Mutating an antibody Fv against a clostridial aspartate dehydrogenase

The target, aspartate dehydrogenase from Clostridia (possibly one domain of it): MAFFKKVPAVSYDPATQEPAVRRSICTGEMTVGFIDRRTGQFHDLRRVDGPKELEEFRKSVGGAEIKTIY

The starting Fv, numbered sequentially along each chain: VH: EVQLQQSGPELVKPGASVKISCKTSGYTSTNYDMYWVKQSLGKSLEWIGGNDYGTGRVTYKQFFKGKATLTVDKSSSTAYMELRSLTSEDSAVYYCARVEPYDEDIREFWGQGTSVTVSS VL: DIVMTQSQKFMSTSVGDRVSVTCKSSQNVEDGVAWYQQKPGQSPKALIYSASTRFSGVPDHFTGSGSGTDFTLTISNVQSADLAEYFCQQAPWGQVTFGGGTKLEIK

Modelled complex:
């Protein structure tokens, strides 16, 4: 029996959390995470340094729309 | 209205240092996000470095590490860039830019530029 | 490092024309491109961010398009006040890089 490597899923509640990527105009850094829908506060998960890492986050949230914030 | 006022022109000798100031006036948020740009005569814009409110970091383009030091004095709403060990290749106009979140939009403001001339 | 290339250094056009300024990145930058206008003797002014979103107060005859590696700033119904140099800029992936600029002349 072979084990298939899978992309780690991030557990989140779509009713209270919105997937997002924060872009820094000043430094070019990009950070993925979640916006608390009630407070509007961004809670970072990790920095992403390329398109592959961003796509990994996109898959980990089930292909949900990712909002860009600054 | 938000305005960025930079310190005046600098004429300096090789090996010297300069410290350029960039003061913000008008209403702004408490997020103090700035970046600095070099423009040599007749040439493109070069990003020197910037700070980011969200990460708390100052990041530099590799070439400018050791050349430039970026600081912010929030109490006076003034950002500074110090350039050290100046050579003729450092002669340029230097701009500060401030990024300001506003509701679901962003604003970007630029200083008027500071001319630095390095001559023997 | 990510390189932003504006292959046309100079462009000439006439009032009322439509002109497109192009920019190519050496790597995929998603939609993380901004466009800047610099009129002679002035500091840069931000026009477009996220490839196609105009900054507040920017006239709607400036249009940004593209994603990935190929980006375009289109100026429709060109006006004499559009005499300027135009720069693209990328900001994703921990780097900020400007293109070499395109000087737009109005006949």
């Amino acid at each position: 029996m072979a084990f298939f490597k899978k992309v780690p899923a991030v557990s989140y509640d779509p009713a209270t959390q919105e997937p997002a990527v924060r872009r820094s105009i000043c430094t070019g850094e990009m950070t993925v995470g979640f916006i608390d829908r009630r407070t509007g506060q961004f809670h970072d998960l990790r920095r992403v340094d390329g398109p592959k890492e961003l796509e990994e986050f996109r898959k980990s949230v089930g292909g949900a729309e990712i909002k860009t914030i600054y | 209205e938000v305005q960025l006022q930079q310190s005046g022109p600098e004429l300096v000798k090789p090996g010297a240092s300069v410290k350029i100031s960039c003061k913000t006036s008008g209403y702004t948020s408490t997020n103090y996000d700035m970046y600095w740009v070099k423009q040599s005569l007749g040439k493109s814009l070069e990003w020197i470095g910037g700070n980011d409110y969200g990460t708390g970091r100052v990041t530099y383009k590799q070439f400018f590490k050791g050349k430039a030091t970026l600081t912010v004095d929030k109490s006076s709403s003034t950002a500074y860039m110090e350039l050290r060990s100046l050579t003729s290749e450092d002669s340029a106009v230097y701009y500060c830019a401030r990024v300001e979140p506003y509701d679901e939009d962003i604003r970007e403001f630029w200083g008027q530029g500071t001319s630095v001339t390095v001559s023997s | 490092d990510i390189v932003m290339t504006q292959s046309q250094k100079f462009m000439s056009t006439s009032v009322g024309d439509r002109v497109s300024v192009t920019c190519k990145s050496s790597q995929n930058v998603e939609d993380g491109v901004a466009w800047y206008q610099q009129k002679p003797g002035q500091s840069p002014k931000a026009l477009i961010y996220s490839a196609s979103t105009r900054f507040s107060g920017v006239p709607d005859h400036f249009t940004g398009s593209g994603s990935g590696t190929d980006f375009t700033l289109t100026i429709s119904n060109v006006q004499s006040a559009d005499l300027a140099e135009y720069f693209c800029q990328q900001a994703p992936w921990g780097q900020v890089t400007f293109g070499g600029g395109t000087k737009l002349e109005i006949k």

Every structure and outcome here is a model's prediction, not a laboratory measurement.

How does light-chain G32E in CDR-L1 compare with the starting design, the first reference? It is computed to be unfavorable. The glycine only grazes target R23, and with glutamate the model cannot place the antibody reliably. An acid near an arginine looks attractive, but there may be no room for it.

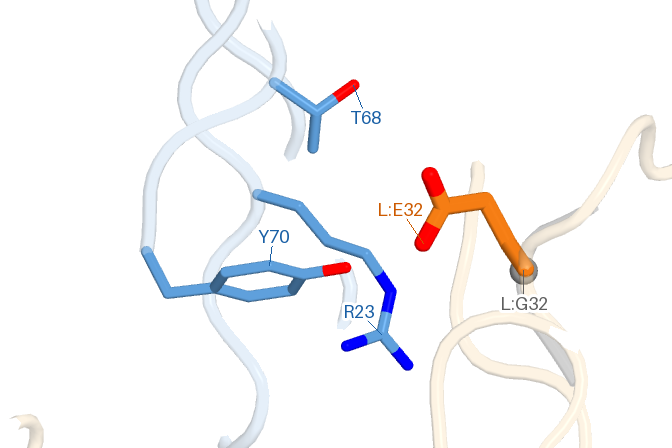
Light-chain G32E near target R23, T68 and Y70, with the old side chain gray, the new one orange and target residues blue. Each close-up shows one of several predicted models, with close polar atoms joined by dashes; the text counts only contacts that most of the models share.

What does light-chain P92A in CDR-L3 do? It is predicted to improve binding and becomes the reference. Alanine gives up proline's packing against target M30, and heavy-chain D52 loses a hydrogen bond to target S24. In exchange, light-chain V29 and A91 gain backbone hydrogen bonds to target R23, and A91 meets target I25. Removing the rigid ring may let the loops settle closer.

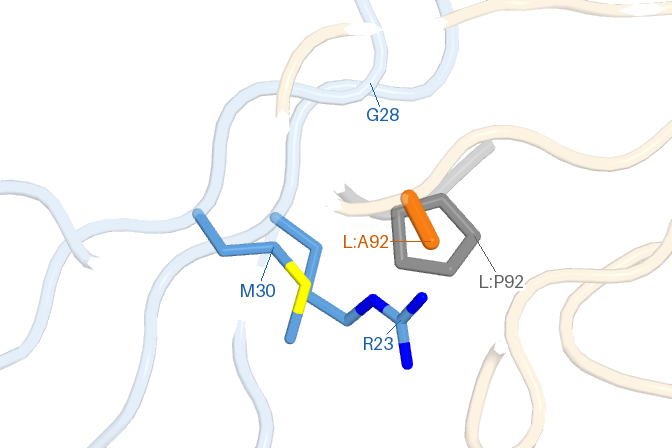
Light-chain P92A with target R23, G28 and M30.

What if heavy-chain G50L is combined with light-chain D31Y? Predicted affinity is much lower, and no dependable pose emerges. G50, in CDR-H2, lightly touches target C26 and T27, where leucine may crowd the loop. Tyrosine cannot keep the salt bridge from D31, in CDR-L1, to target R23. Either mutation could be responsible.

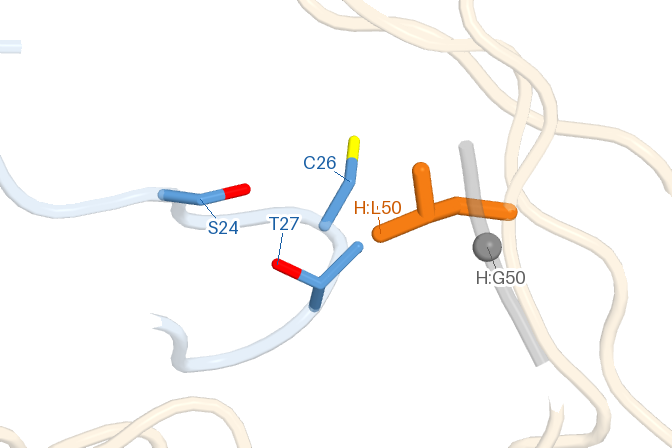
Heavy-chain G50L laid onto the earlier design's pose, with target S24, C26 and T27.

And heavy-chain G50R with light-chain D31E? This pair is computed to be strongly unfavorable, again without a trustworthy pose. Glutamate preserves the charge facing target R23, so suspicion falls on the bulk at heavy-chain 50 that both designs share, although neither isolates it.

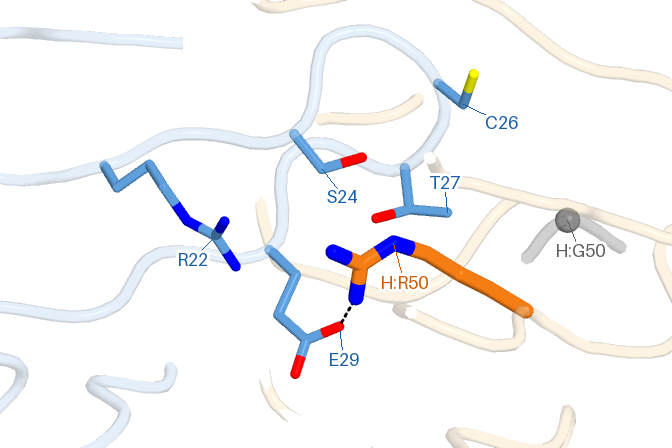
Heavy-chain G50R with target R22, S24, C26, T27 and E29.

How does heavy-chain I106L in CDR-H3 fare? The design is more likely to bind, by the model, and becomes the reference. Isoleucine lies against target I25 and Y70. Leucine keeps only Y70, while light-chain F55 comes to rest on I25. The shifted branch may help both chains fit around this hydrophobic patch.

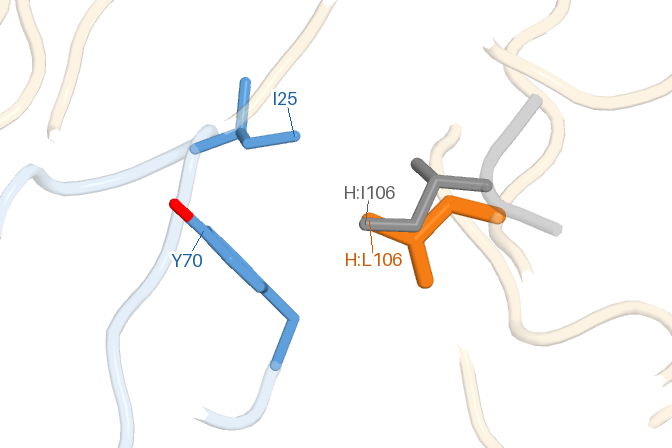
Heavy-chain I106L with target I25 and Y70.

What happens with light-chain G32I? It is predicted to impair binding. Isoleucine presses against target R23, which gains bonds to light-chain E30 and A92 but loses the D31 salt bridge and the V29 backbone hydrogen bond. E30 also leaves target L54. As with glutamate, the added bulk seems to disturb CDR-L1.

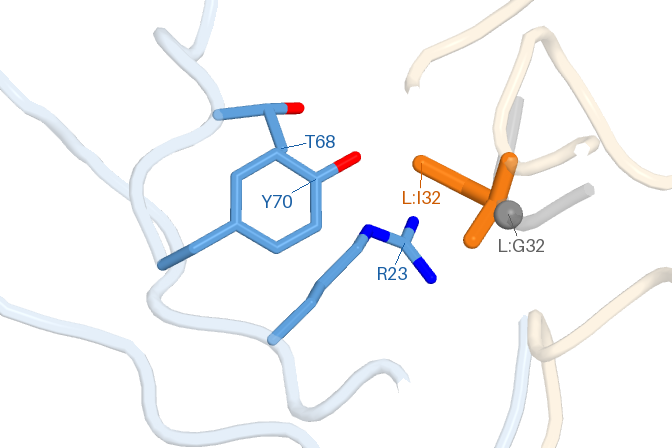
Light-chain G32I with target R23, T68 and Y70.

What is the effect of heavy-chain G54H in CDR-H2? Predicted affinity is essentially unchanged, so the reference stays. Glycine has no consistent target contact, whereas histidine rests against target R22 and hydrogen-bonds to it. The contacts do not explain why this brings no gain.

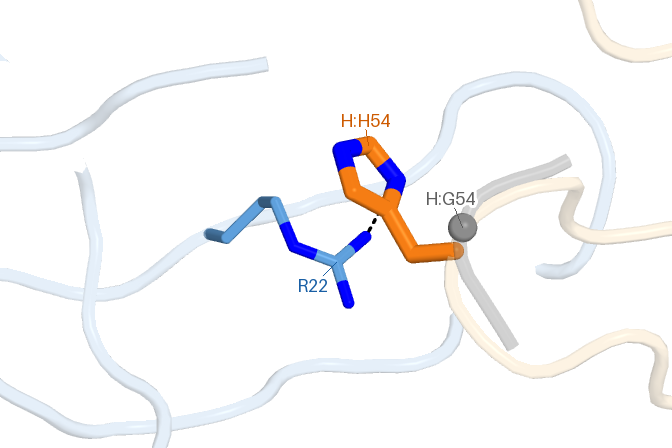
Heavy-chain G54H with target R22.

How does heavy-chain Y35I in CDR-H1 compare? It is computed to be unfavorable. Both side chains contact target C26, but with isoleucine, light-chain F55 loses its contact with target I25. The broad aromatic ring may support the surrounding packing in a way the smaller side chain cannot.

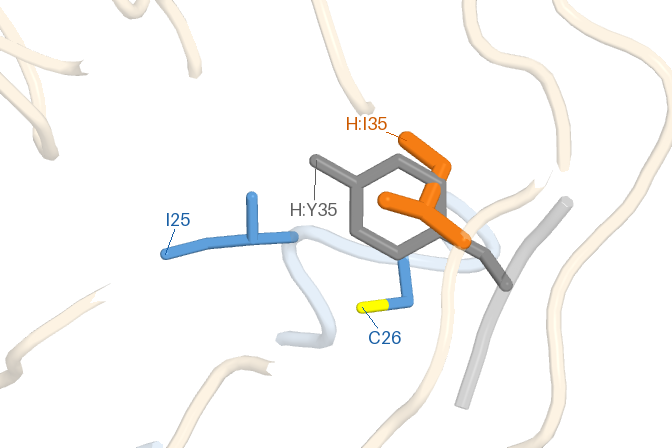
Heavy-chain Y35I with target I25 and C26.

What follows from heavy-chain D33E, also in CDR-H1? The design is far less likely to bind, by the model, which finds no reliable arrangement for the complex. Aspartate sits against target C26. Glutamate has the same charge and one more methylene, suggesting a tight limit on length here.

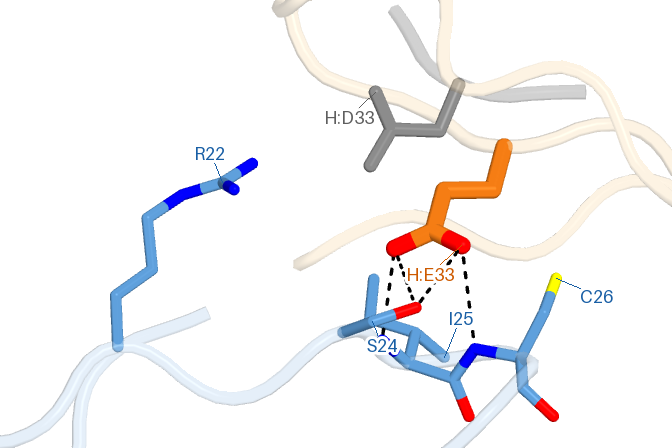
Heavy-chain D33E with target R22, S24, I25 and C26.

What about light-chain G32D together with light-chain W93V? Predicted affinity is much lower, and the pose becomes uncertain. W93, in CDR-L3, makes a backbone hydrogen bond with target G28 and covers target M30, V48, D49, G50, P51 and L54, a surface valine is too small to span. However, other replacements of G32 are unfavorable alone, so the loss cannot be assigned to W93V.

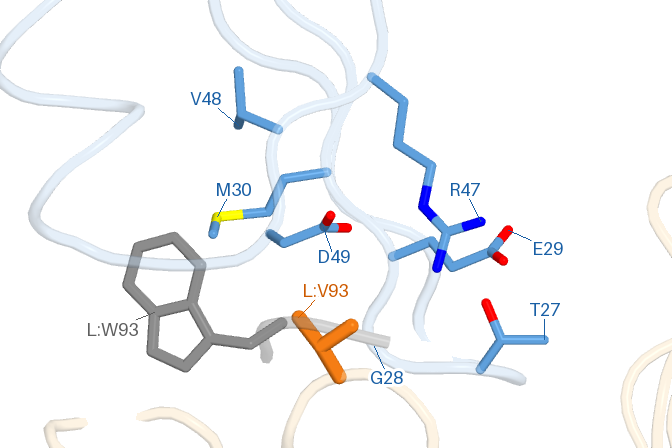
Light-chain W93V with target G28, M30, V48, D49 and nearby residues.

What does light-chain G94S in CDR-L3 change? It is computed to be about neutral and is not kept. Serine preserves the backbone hydrogen bond with target G28 and adds a hydrogen bond to target D49. That bond may only replace ones the two groups would make with water.

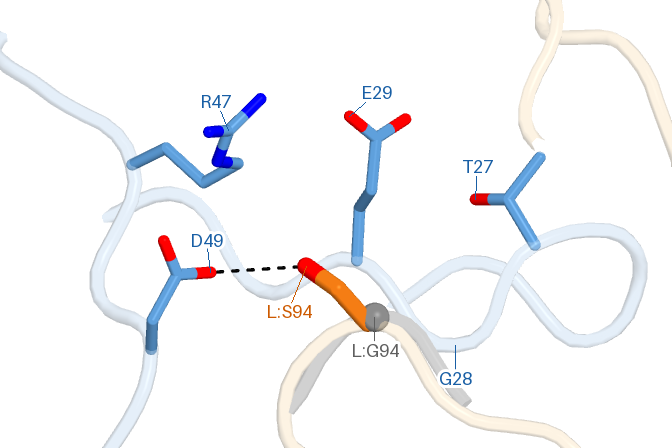
Light-chain G94S with target T27, G28, E29, R47 and D49.

How do heavy-chain V99I and light-chain Y49T work together? They are predicted to impair binding. In CDR-H3, isoleucine keeps valine's contacts with target I25 and C26. The framework residue Y49 lies against target I25 and Y70, whereas threonine only brushes I25. Heavy-chain L106 and light-chain S50 also lose Y70, and light-chain F55 loses I25. The missing ring is a plausible cause, though neither mutation is tried alone.

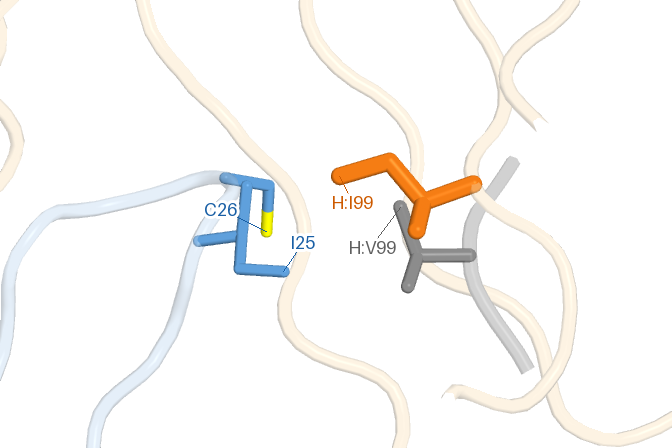
Heavy-chain V99I with target I25 and C26.

What results from pairing heavy-chain D52N with heavy-chain G54H? Predicted affinity is higher, and both mutations enter the reference. D52 forms a salt bridge with target R22 but sits near the like charge of target E29. Neutral asparagine hydrogen-bonds to E29 instead, while H54 engages R22. Heavy-chain T55 and R57 gain contacts with E29, and light-chain D31 hydrogen-bonds to target T68. Since G54H alone makes little difference, the gain probably comes from relieving the repulsion, perhaps with histidine making up for the lost bridge.

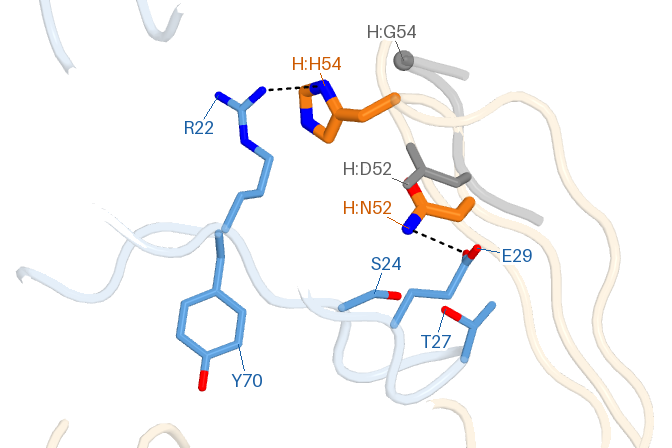
Heavy-chain D52N and G54H with target R22, S24, T27, E29 and Y70.

How does the design with light-chain G32Y and light-chain Q95L fare? It is computed to be strongly unfavorable. Tyrosine reaches target R23 and M30, and L95, in CDR-L3, forms a backbone hydrogen bond with target T27, which glutamine only skims. Yet light-chain V29 loses its bond to R23, heavy-chain T59 leaves T27, and heavy-chain V99 leaves target I25. This fits crowding at light-chain 32, but Q95L may contribute.

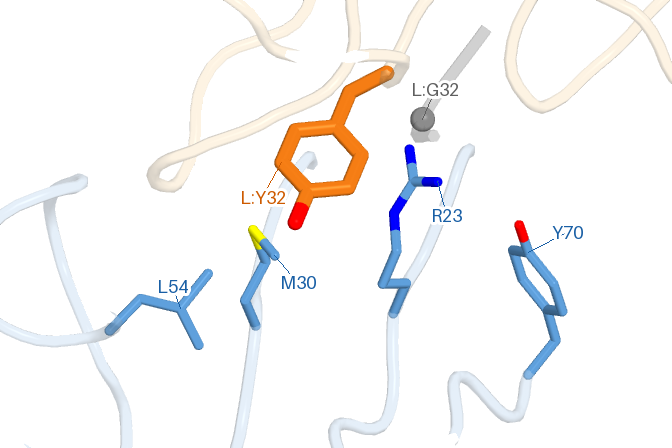
Light-chain G32Y with target R23, M30, L54 and Y70.

What does light-chain S50E in CDR-L2 bring? Predicted affinity stays about level, and the reference stands. Glutamate keeps serine's contact with target Y70 and extends to target T68, while heavy-chain D33 gains a hydrogen bond to target S24. But light-chain D31 loses its bonds to target R23 and T68, and heavy-chain T55 loses target E29. The gains and losses appear to cancel.

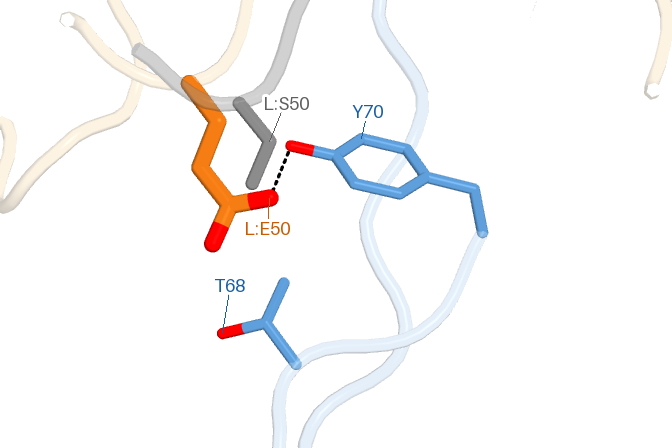
Light-chain S50E with target T68 and Y70.

What comes of heavy-chain T59H in CDR-H2? The design is about as likely to bind, by the model, so threonine stays. Histidine keeps the contact with target T27 and adds packing and a hydrogen bond to target E29. Heavy-chain N52, T55 and R57 already engage E29, so another partner may offer little.

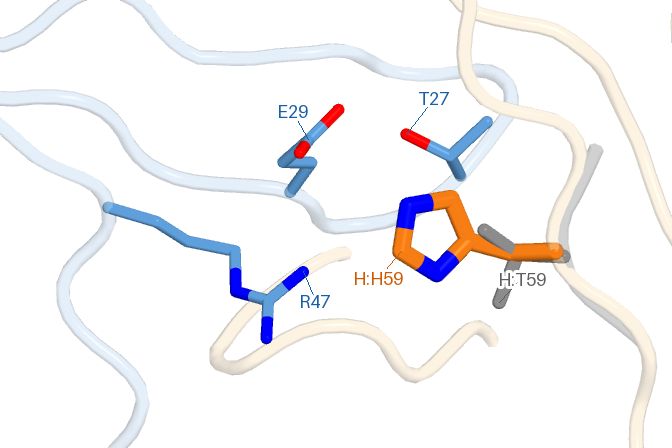
Heavy-chain T59H with target T27, E29 and R47.

The best design carries light-chain P92A and heavy-chain I106L, D52N and G54H. It is predicted to bind far better than the starting design, with a confidently modelled interface.

Its sequence: VH: EVQLQQSGPELVKPGASVKISCKTSGYTSTNYDMYWVKQSLGKSLEWIGGNNYHTGRVTYKQFFKGKATLTVDKSSSTAYMELRSLTSEDSAVYYCARVEPYDEDLREFWGQGTSVTVSS VL: DIVMTQSQKFMSTSVGDRVSVTCKSSQNVEDGVAWYQQKPGQSPKALIYSASTRFSGVPDHFTGSGSGTDFTLTISNVQSADLAEYFCQQAAWGQVTFGGGTKLEIK

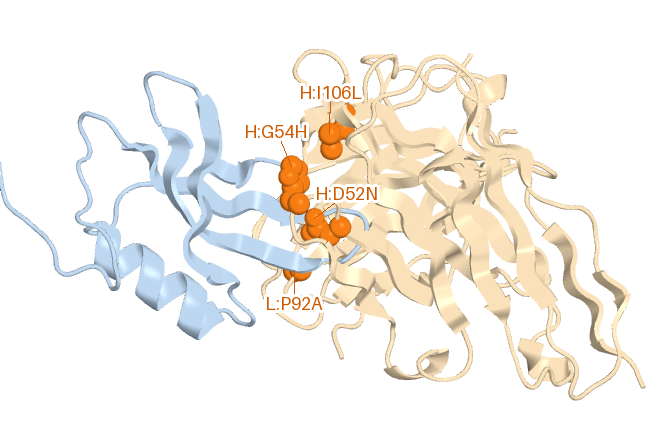
The whole final complex, with the target pale blue, the antibody pale orange and the side chains that differ from the start as orange spheres.

The predictions favor a close fit around the target's loop at I25, C26 and T27. Heavy-chain D33, Y35, W47 and V99 surround C26, with a short side chain preferred at 33 and the aromatic ring at 35. Target I25 and Y70 suit hydrophobic partners: heavy-chain L106 and light-chain Y49 and F55. In CDR-L3, alanine is favored over proline at 92, while W93 spreads across target M30, P51 and L54 and joins G94 in backbone bonds to target G28.

Among the polar contacts, the model favors neutral heavy-chain N52 beside target E29, with H54 facing target R22. It retains the salt bridges from heavy-chain R57 to target E29, light-chain D31 to target R23, and light-chain E30 to target R58. The predictions argue against replacing light-chain G32 or lengthening heavy-chain D33. Less certainly, because these mutations come in pairs, they discourage bulk at heavy-chain 50 and losing the rings at light-chain 49 and 93. Extra hydrogen bonds alone bring little predicted gain, so each new contact should be weighed against those it displaces.